# Minibinder design against a DUF1579 protein

The target is a DUF1579 domain-containing protein from Pseudomonadota.

Target sequence: MAASWLLVFSLAASAVPPVAEPAVTPASAPACSATEHRQFDFWAGDWVVTRPDTGAELGRNTISHAAGACLLREHWRGGSGFEGHSLNAYDRRRGAWMQVWVGADGVVLRLEGGLRDGAMVLEGELPQASGGVQRQRITWTPAADGSVTQHWQVSDDDGGSWRTSFLGVYRRAGAAGEADQARGEPGSGEGAPKP

Starting binder sequence: MNDDIKPENLKFIKKEIKGDKTVYTLYDKKKDDLVVVTSKKGSEVAGAIIYERDKKGKFEPSGKVYEDFDIEDLEEIVKRR

Computed backbone of the complex, before any changes:
């Protein structure tokens, strides 16, 4: 019998697994670094928002990263002087994007959803002062030229029919002013839209 | 264009000038709503905030805000009073 019958009671066969030494690993990834956290990055930037059928300026919108990469913060400035803010985040525990909007009229809107066919789709409900509930659906659709279309629809019949409340096309404001739209390039400072 | 506001149903109530803004209070008698329209100098459109009655009859913001209220419609409503 060869002395090569080492009764190494094979570490792999142990009934009590060995306590592994903690591996030296790279520093943990920054918070909010999963693929889902980047899904709305196409909306980040400084924007001029126009009505698609007339080209009329509806307002300007600034969407900034905050809280590291965990939050998108919106500041809407309408042509009339109306303004509003929103906070947007991917809620990993719920597996959904959320938005909370507060307008200068004092109304609070809560939305949630996610990517659907390359567009961000957020939905919510707004109780009406007269009673009942209006459903809300907002869709942000990125285009290859770096523009974004925002389509806000509402339903008063629990989704049986929908009507447009807002339709705007976002184009990036230029570094010293608005870029020539014929060039089609986005402004500096944000990443490409995600599919 | 917004399906909730029909200019032919709007009655002019009052106008207030606030710096570079003019604020129009309109009443929609079909819906029993107030429509507060703000026109800002240099803007191609006006903004409308819709107020609806609550259960106590007080006007409260509805959450309906339209950033594309047509200036020509606004002028017609005021002229028609």
């Amino acid at each position: 019998m060869a002395a090569s019958w080492l009764l190494v009671f094979s570490l792999a066969a142990s009934a009590v697994p060995p306590v592994a030494e903690p591996a030296v690993t790279p520093a943990s990834a920054p918070a909010c670094s999963a693929t889902e956290h980047r899904q709305f990055d196409f909306w980040a930037g400084d924007w001029v928002v126009t009505r698609p059928d007339t080209g009329a300026e509806l307002g300007r919108n600034t969407i900034s990263h905050a809280a590291g990469a965990c939050l998108l913060r919106e500041h809407w400035r309408g042509g009339s002087g109306f303004e509003g803010h929103s906070l947007n985040a991917y809620d990993r525990r719920r597996g959904a994007w959320m938005q909370v909007w507060v307008g200068a009229d004092g109304v609070v809107l809560r939305l949630e959803g996610g990517l659907r066919d390359g567009a961000m789709v957020l939905e919510g409900e707004l109780p009406q002062a007269s009673g009942g509930v209006q459903r809300q659906r907002i869709t942000w659709t990125p285009a290859a030229d770096g523009s974004v279309t925002q389509h806000w629809q509402v339903s008063d019949d629990d989704g049986g029919s929908w009507r447009t409340s807002f339709l705007g096309v976002y184009r990036r404001a230029g570094a010293a002013g608005e870029a020539d739209q014929a060039r089609g390039e986005p402004g500096s400072g944000e990443g490409a839209p995600k599919p | 264009m917004n399906d909730d506001i029909k200019p032919e149903n709007l009655k002019f109530i009052k106008k207030e000038i606030k710096g570079d803004k003019t604020v129009y209070t309109l009443y929609d008698k079909k819906k029993d709503d107030l429509v507060v329209v703000t026109s800002k100098k240099g803007s191609e459109v006006a903004g409308a905030i819709i107020y609806e009655r609550d259960k106590k009859g007080k006007f409260e913001p509805s959450g309906k805000v339209y950033e594309d209220f047509d200036i020509e419609d606004l002028e017609e409503i005021v002229k028609r009073r």

All structures and binding effects described here come from computation, not from measurement.

## Mutant 1

The binder substitutions Glu44→Pro, Ser62→Asn, Lys64→Leu and Glu75→Lys give higher predicted affinity than the starting design and are kept. On binder strand 6, Lys64 sits near the like charge of target Arg163, whereas Leu64 rests against target Val154. Trading repulsion for a hydrophobic contact plausibly helps, though no substitution is tested alone. In the binder's loops, Pro44 gives up a hydrogen bond to the target Glu57 backbone, and position 62 remains a glancing contact. Helix position 75 makes no lasting contact.

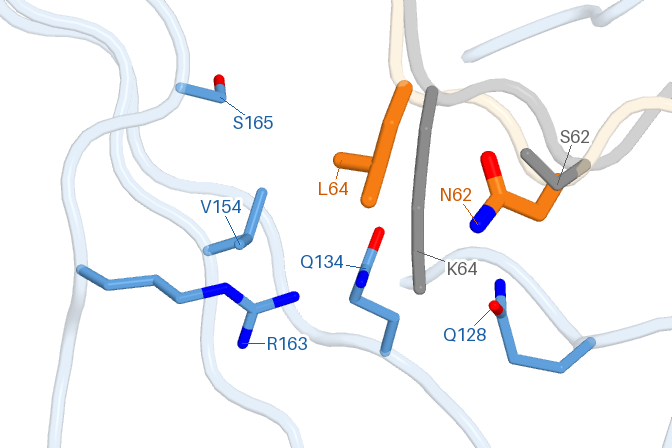
Lys64→Leu and Ser62→Asn, with old side chains gray, new ones orange, and target Gln128, Gln134, Val154, Arg163 and Ser165 blue. Each close-up shows one of several predicted models, with close polar atoms joined by dashes; the description keeps to bonds found in a majority of the models.

## Mutant 2

With Ile49→Lys and Glu67→Asp, the binder is predicted to bind far worse than the best design so far, so both are dropped. Ile49, on strand 4, lies against target Phe82 and Asp105, while lysine only grazes Asp105. Binder loop residue 67 keeps its hydrogen bond to target Trp76, but the shorter aspartate loses the packing against Leu58, Trp76 and Gly78. Either loss of packing could be responsible.

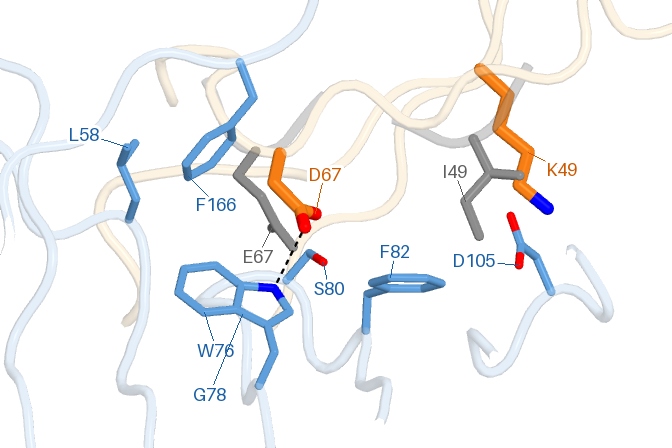
Glu67→Asp and Ile49→Lys beside target Leu58, Trp76, Phe82, Asp105 and Phe166.

## Mutant 3

The pair Thr22→Ser and Ile71→Lys outperforms mutant 1 in silico and is carried forward. Neither position, on strand 2 and helix 1 respectively, touches the target consistently before or after. Elsewhere, binder Lys40, Ser43 and Pro44 gain contacts with target Ser80, Gly79 and Ala56, while binder Glu67 loses touch with target Leu58. The effect is presumably indirect, and the contacts do not show its cause.

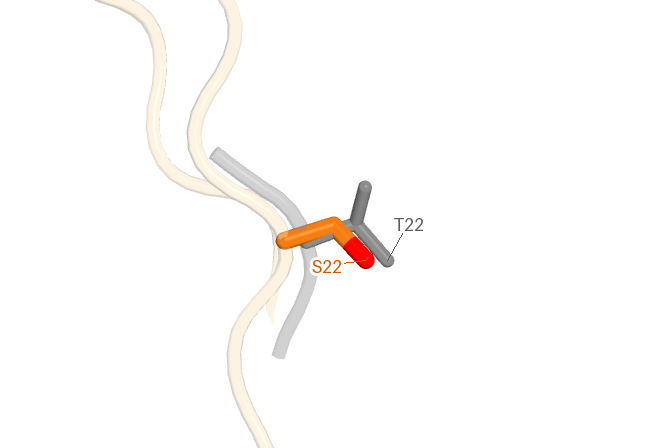
Thr22→Ser, with no target residue near enough to draw.

## Mutant 4

Predicted affinity is much lower with Asp4→Trp, Lys40→Glu, Glu60→Leu and Glu67→Asp, and mutant 3 stays the best design so far. The binder can no longer be placed reliably, so only the old contacts offer clues. Binder Asp4 forms a salt bridge with target Arg163, which tryptophan cannot do. Binder Lys40, Glu60 and Glu67 meet target Ser80, Ala129 and Trp76 respectively, so several parts of the interface are altered at once.

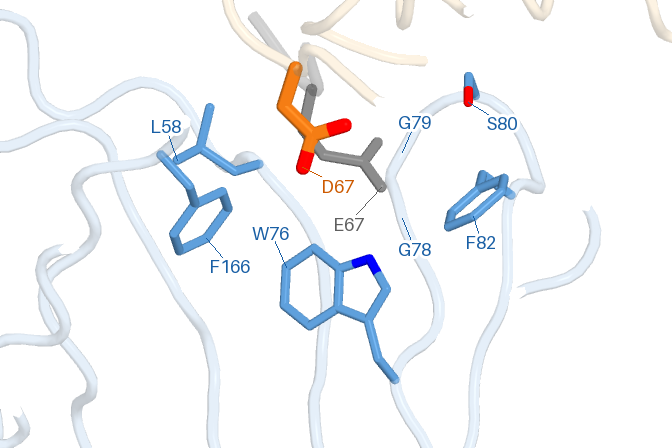
Glu67→Asp laid onto the earlier pose, near target Leu58, Trp76, Phe82 and Phe166.

## Mutant 5

Combining Pro61→Ala with Glu67→Ser gives a mutant that badly underperforms in silico and is set aside. Its binding position is uncertain. In mutant 3, Pro61 on strand 5 rests on target Asp105, and binder Glu67 lies among target Trp76, Phe82 and Phe166. Serine may be too short for that aromatic cluster, and alanine lacks proline's rigid ring.

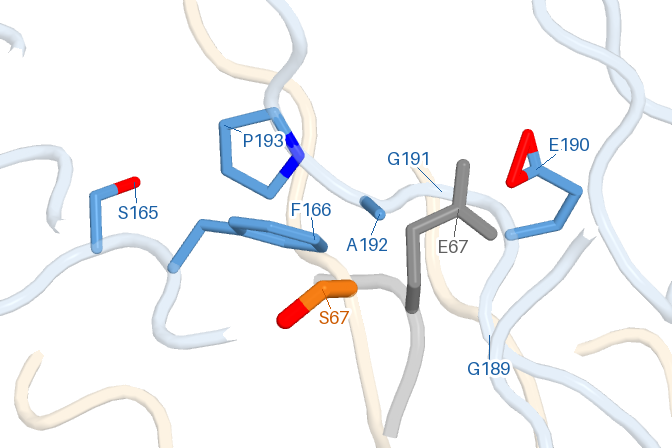
Glu67→Ser with target Ser165, Phe166 and Gly189 through Pro193.

## Mutant 6

The loop substitutions Ser43→Val and Val45→Phe yield a binder predicted to bind better, which becomes the best design so far. Val45 touches only target Leu58. Phe45 spreads across target Arg51, Ala56, Glu57 and Leu58, and its backbone hydrogen-bonds to target Ser80. Binder position 43 meets target Gly79 with either side chain. The broad aromatic ring is therefore the likelier contributor, although the two substitutions are not separated here.

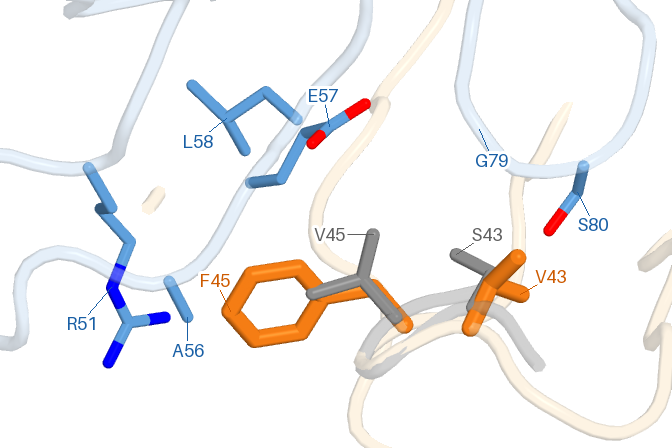
Val45→Phe and Ser43→Val beside target Arg51, Ala56, Glu57, Leu58, Gly79 and Ser80.

## Mutant 7

Arg53→Leu, Asp54→Trp, Leu64→Ile and Glu67→Gln together lower predicted affinity sharply, and none is kept. No dependable pose emerges. In mutant 6, strand 4 residues Arg53 and Asp54 lie by target Ala129, where tryptophan may be too bulky. The milder substitutions could also matter: isoleucine changes the shape offered to target Val154, and glutamine removes the charge beside target Trp76.

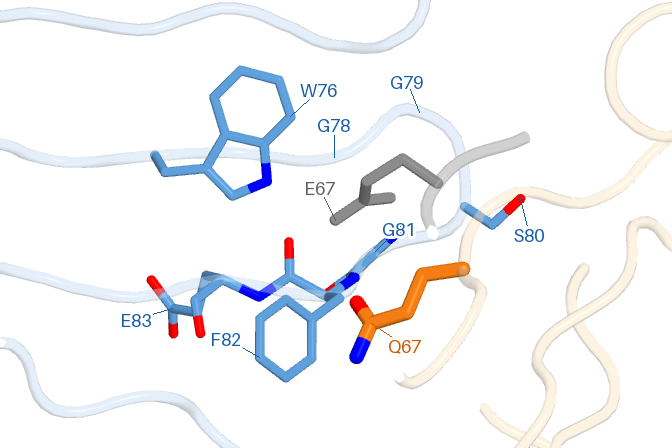
Glu67→Gln laid onto the earlier pose, near target Trp76, Ser80 and Phe82.

## Mutant 8

A binder carrying Leu64→Gly and Glu67→Asp is predicted to bind far worse and is discarded. Its placement is too uncertain to describe new contacts. Glycine removes the side chain that covers target Val154 and may loosen binder strand 6. Aspartate keeps the negative charge but shortens the reach toward target Leu58, Trp76 and Phe166.

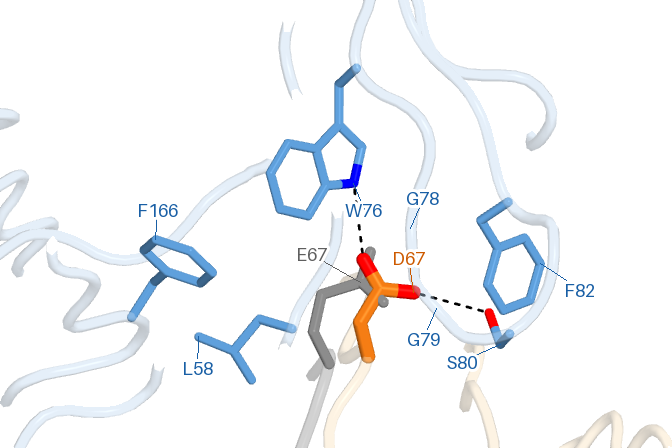
Glu67→Asp with target Leu58, Trp76, Phe82 and Phe166.

## Mutant 9

The set Glu52→Asp, Glu60→Lys, Val65→Ala and Tyr66→Glu underperforms mutant 6 by a wide margin in silico and is not adopted. The complex has no reliable arrangement. Beforehand, Glu52 on strand 4 hydrogen-bonds to the backbone of target Ala129 and Ser130 and to the Ser130 side chain, with binder Glu60 touching the same loop. On strand 6, Val65 meets target Phe82 and Tyr66 meets target Ser165. Shortening side chains in both regions may weaken the fit.

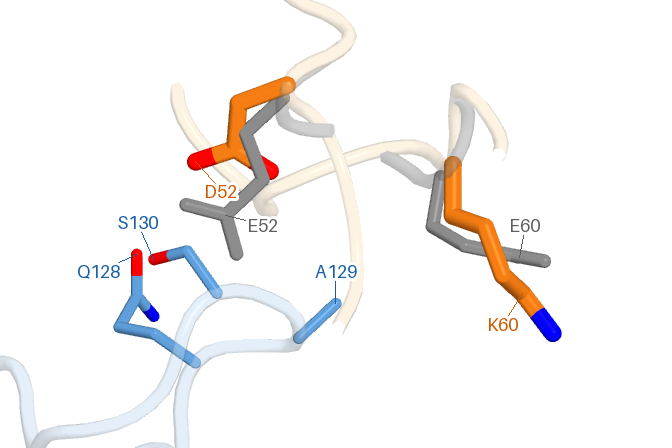
Glu52→Asp and Glu60→Lys laid onto the earlier pose, near target Gln128, Ala129 and Ser130.

## Mutant 10

After Glu52→Arg and Glu67→Gln, predicted affinity is far lower, so both glutamates stay. The mutant finds no well-defined position on the target. Arginine donates hydrogen bonds where glutamate accepts them, which probably suits the target's Ala129–Ser130 loop poorly. Glutamine preserves length but not charge beside target Trp76, and its share of the loss is unknown.

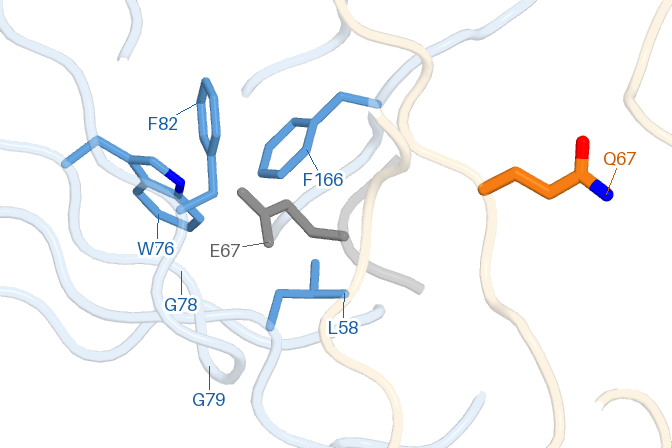
Glu67→Gln laid onto the earlier pose, near target Leu58, Trp76, Phe82 and Phe166.

## Mutant 11

Asn2→Trp with Pro61→Asp is predicted to bind much worse, leaving mutant 6 in place. New contacts cannot be assigned with confidence. Binder loop residue Asn2 originally hydrogen-bonds to the backbone of target Thr164, a bond that tryptophan may not reproduce. Binder Pro61 sits against target Asp105 and Val107, so aspartate there would bring two negative charges together.

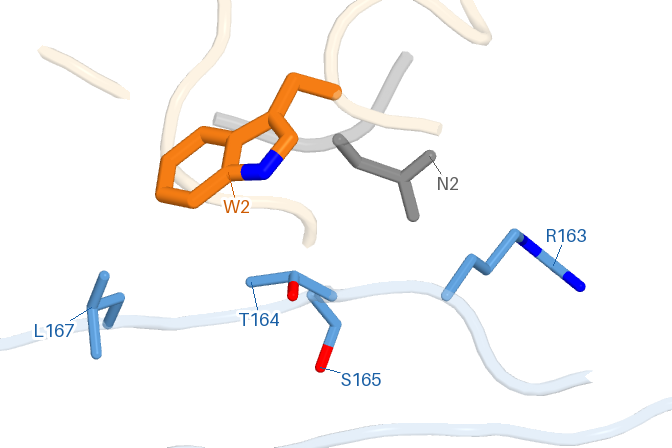
Asn2→Trp laid onto the earlier pose, near target Arg163, Thr164, Ser165 and Leu167.

## Mutant 12

The double substitution Asp54→Ala and Pro61→Ala greatly underperforms in silico and is dropped. The pose is again unresolved. Alanine trims the binder side chains that meet target Ala129 (position 54) and target Asp105 and Val107 (position 61). Mutants 5 and 11 also replace Pro61, which suggests that its ring matters, but each carries a second substitution.

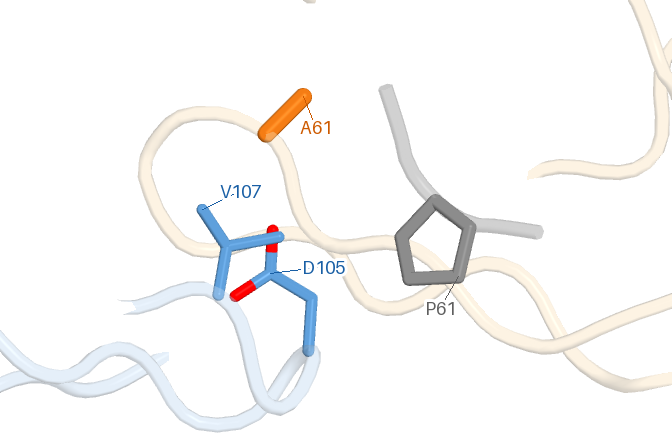
Pro61→Ala laid onto the earlier pose, beside target Asp105 and Val107.

## Mutant 13

Predicted affinity is much lower for Arg53→Ser with Leu64→Ser, and neither is retained. Binder position 53 only brushes target Ala129 and Ser130 in either form. Ser64, however, loses leucine's contact with target Val154, consistent with a need for a hydrophobic side chain there. Other contacts shift too: binder Asn2 loses its hydrogen bond to target Thr164, while binder Gly47 gains one to target Ser80.

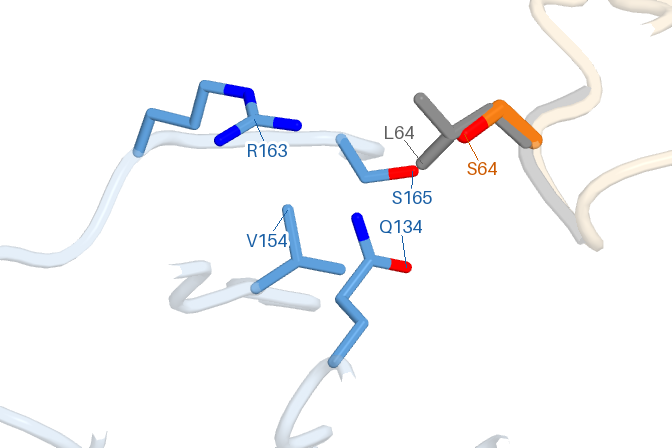
Leu64→Ser beside target Gln134, Val154, Arg163 and Ser165.

## Mutant 14

With Glu52→Asp and Asp68→Leu, the design is predicted to bind far worse and is not taken further. Asp52 keeps the charge but loses the hydrogen bonds to target Ala129 and Ser130, suggesting that reach matters. In the binder loop after strand 6, Leu68 touches target Arg51, Ala56 and Leu58 but forfeits aspartate's salt bridge with Arg51. The added packing, and new hydrogen bonds from binder Glu67 to target Ser80, apparently do not compensate.

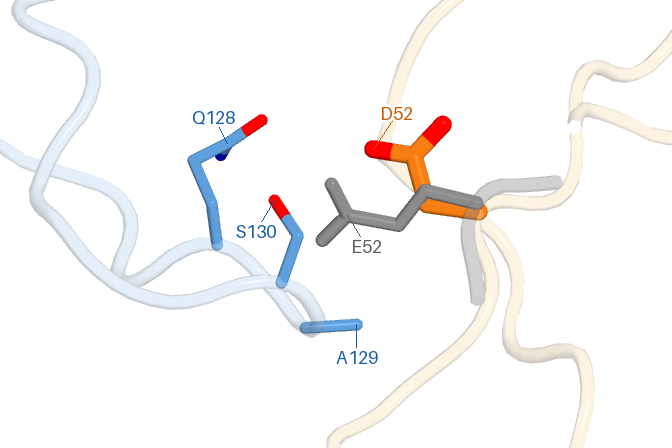
Glu52→Asp beside target Gln128, Ala129 and Ser130.

## Mutant 15

Asp3→Glu plus the reversion Phe45→Val underperforms heavily in silico, so mutant 6 stands. Binder loop position 3 has no persistent target contact either way. Val45 loses all the contacts of Phe45, and its binder neighbors Val43 and Pro44 come away from target Gly79 and Ala56. This supports the idea that the aromatic ring anchors the loop.

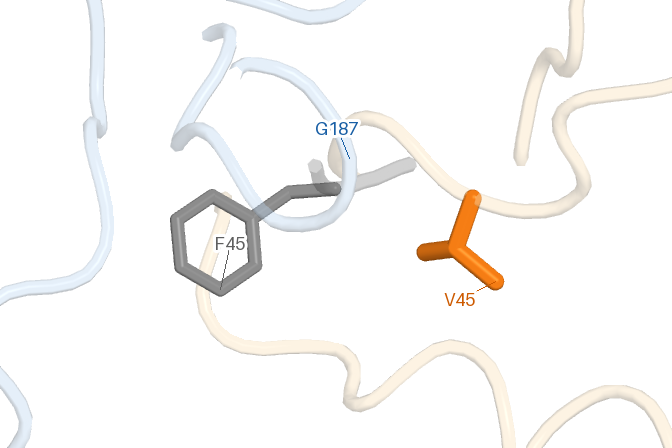
Phe45→Val with the old binder laid onto the new pose, near target Gly187.

## Mutant 16

Thr38→His and Glu67→Tyr leave predicted affinity far lower and are rejected. On strand 3, His38 loses the hydrogen bond that the Thr38 backbone makes with target Ser80. Binder Tyr67 still hydrogen-bonds to target Trp76 and adds packing against target Gly78 and Phe82, yet binder Phe45 loses its hold on target Glu57, Leu58 and Ser80. The larger side chains may gain local contact at the expense of that loop.

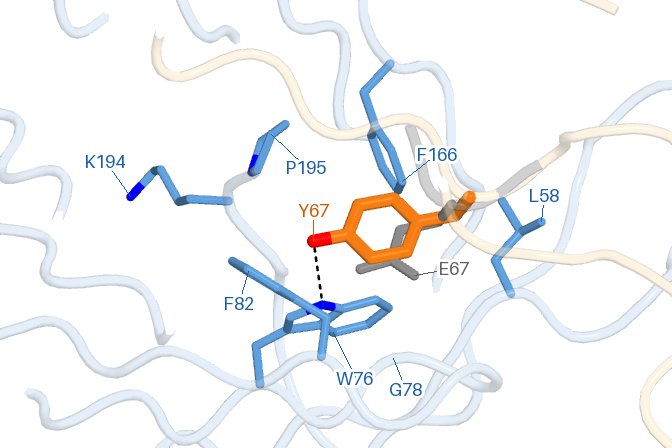
Glu67→Tyr among target Leu58, Trp76, Gly78, Phe82 and Phe166.

## Final design

Mutant 6 is the overall best. It has a confidently modelled interface and is predicted to bind far better than the starting design. It carries Thr22→Ser, Ser43→Val, Glu44→Pro, Val45→Phe, Ser62→Asn, Lys64→Leu, Ile71→Lys and Glu75→Lys.

Final binder sequence: MNDDIKPENLKFIKKEIKGDKSVYTLYDKKKDDLVVVTSKKGVPFAGAIIYERDKKGKFEPNGLVYEDFDKEDLKEIVKRR

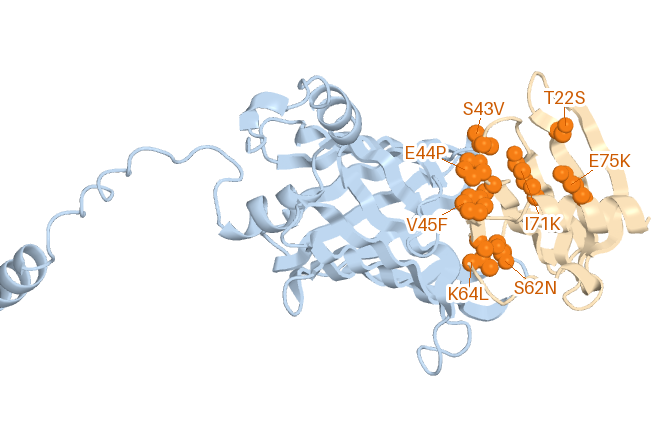
The final complex, with the target pale blue, the binder pale orange and side chains that differ from the start as orange spheres.

## What this target wants from a binder

The predictions favor an aromatic ring at binder position 45, spanning target Arg51 and Ala56 through Leu58, and a hydrophobic side chain such as leucine at position 64, against target Val154. Binder Ile49 and Val65 supply nonpolar packing on target Phe82, as binder Pro61 does on target Asp105 and Val107.

They also favor glutamate at binder position 52, reaching the target's Ala129–Ser130 loop, and at position 67, hydrogen-bonding to target Trp76. Binder Asp4 and Asp68 pair with target Arg163 and Arg51 respectively.

Because substitutions always come in groups here, each preference is an inference. With that caution, the predictions argue against shortening Glu52 or reversing its charge, replacing Pro61, shrinking Phe45 or Leu64, and giving up either salt bridge. Replacing Glu67 is also best avoided: every mutant with aspartate, serine, glutamine or tyrosine there is predicted to bind far worse.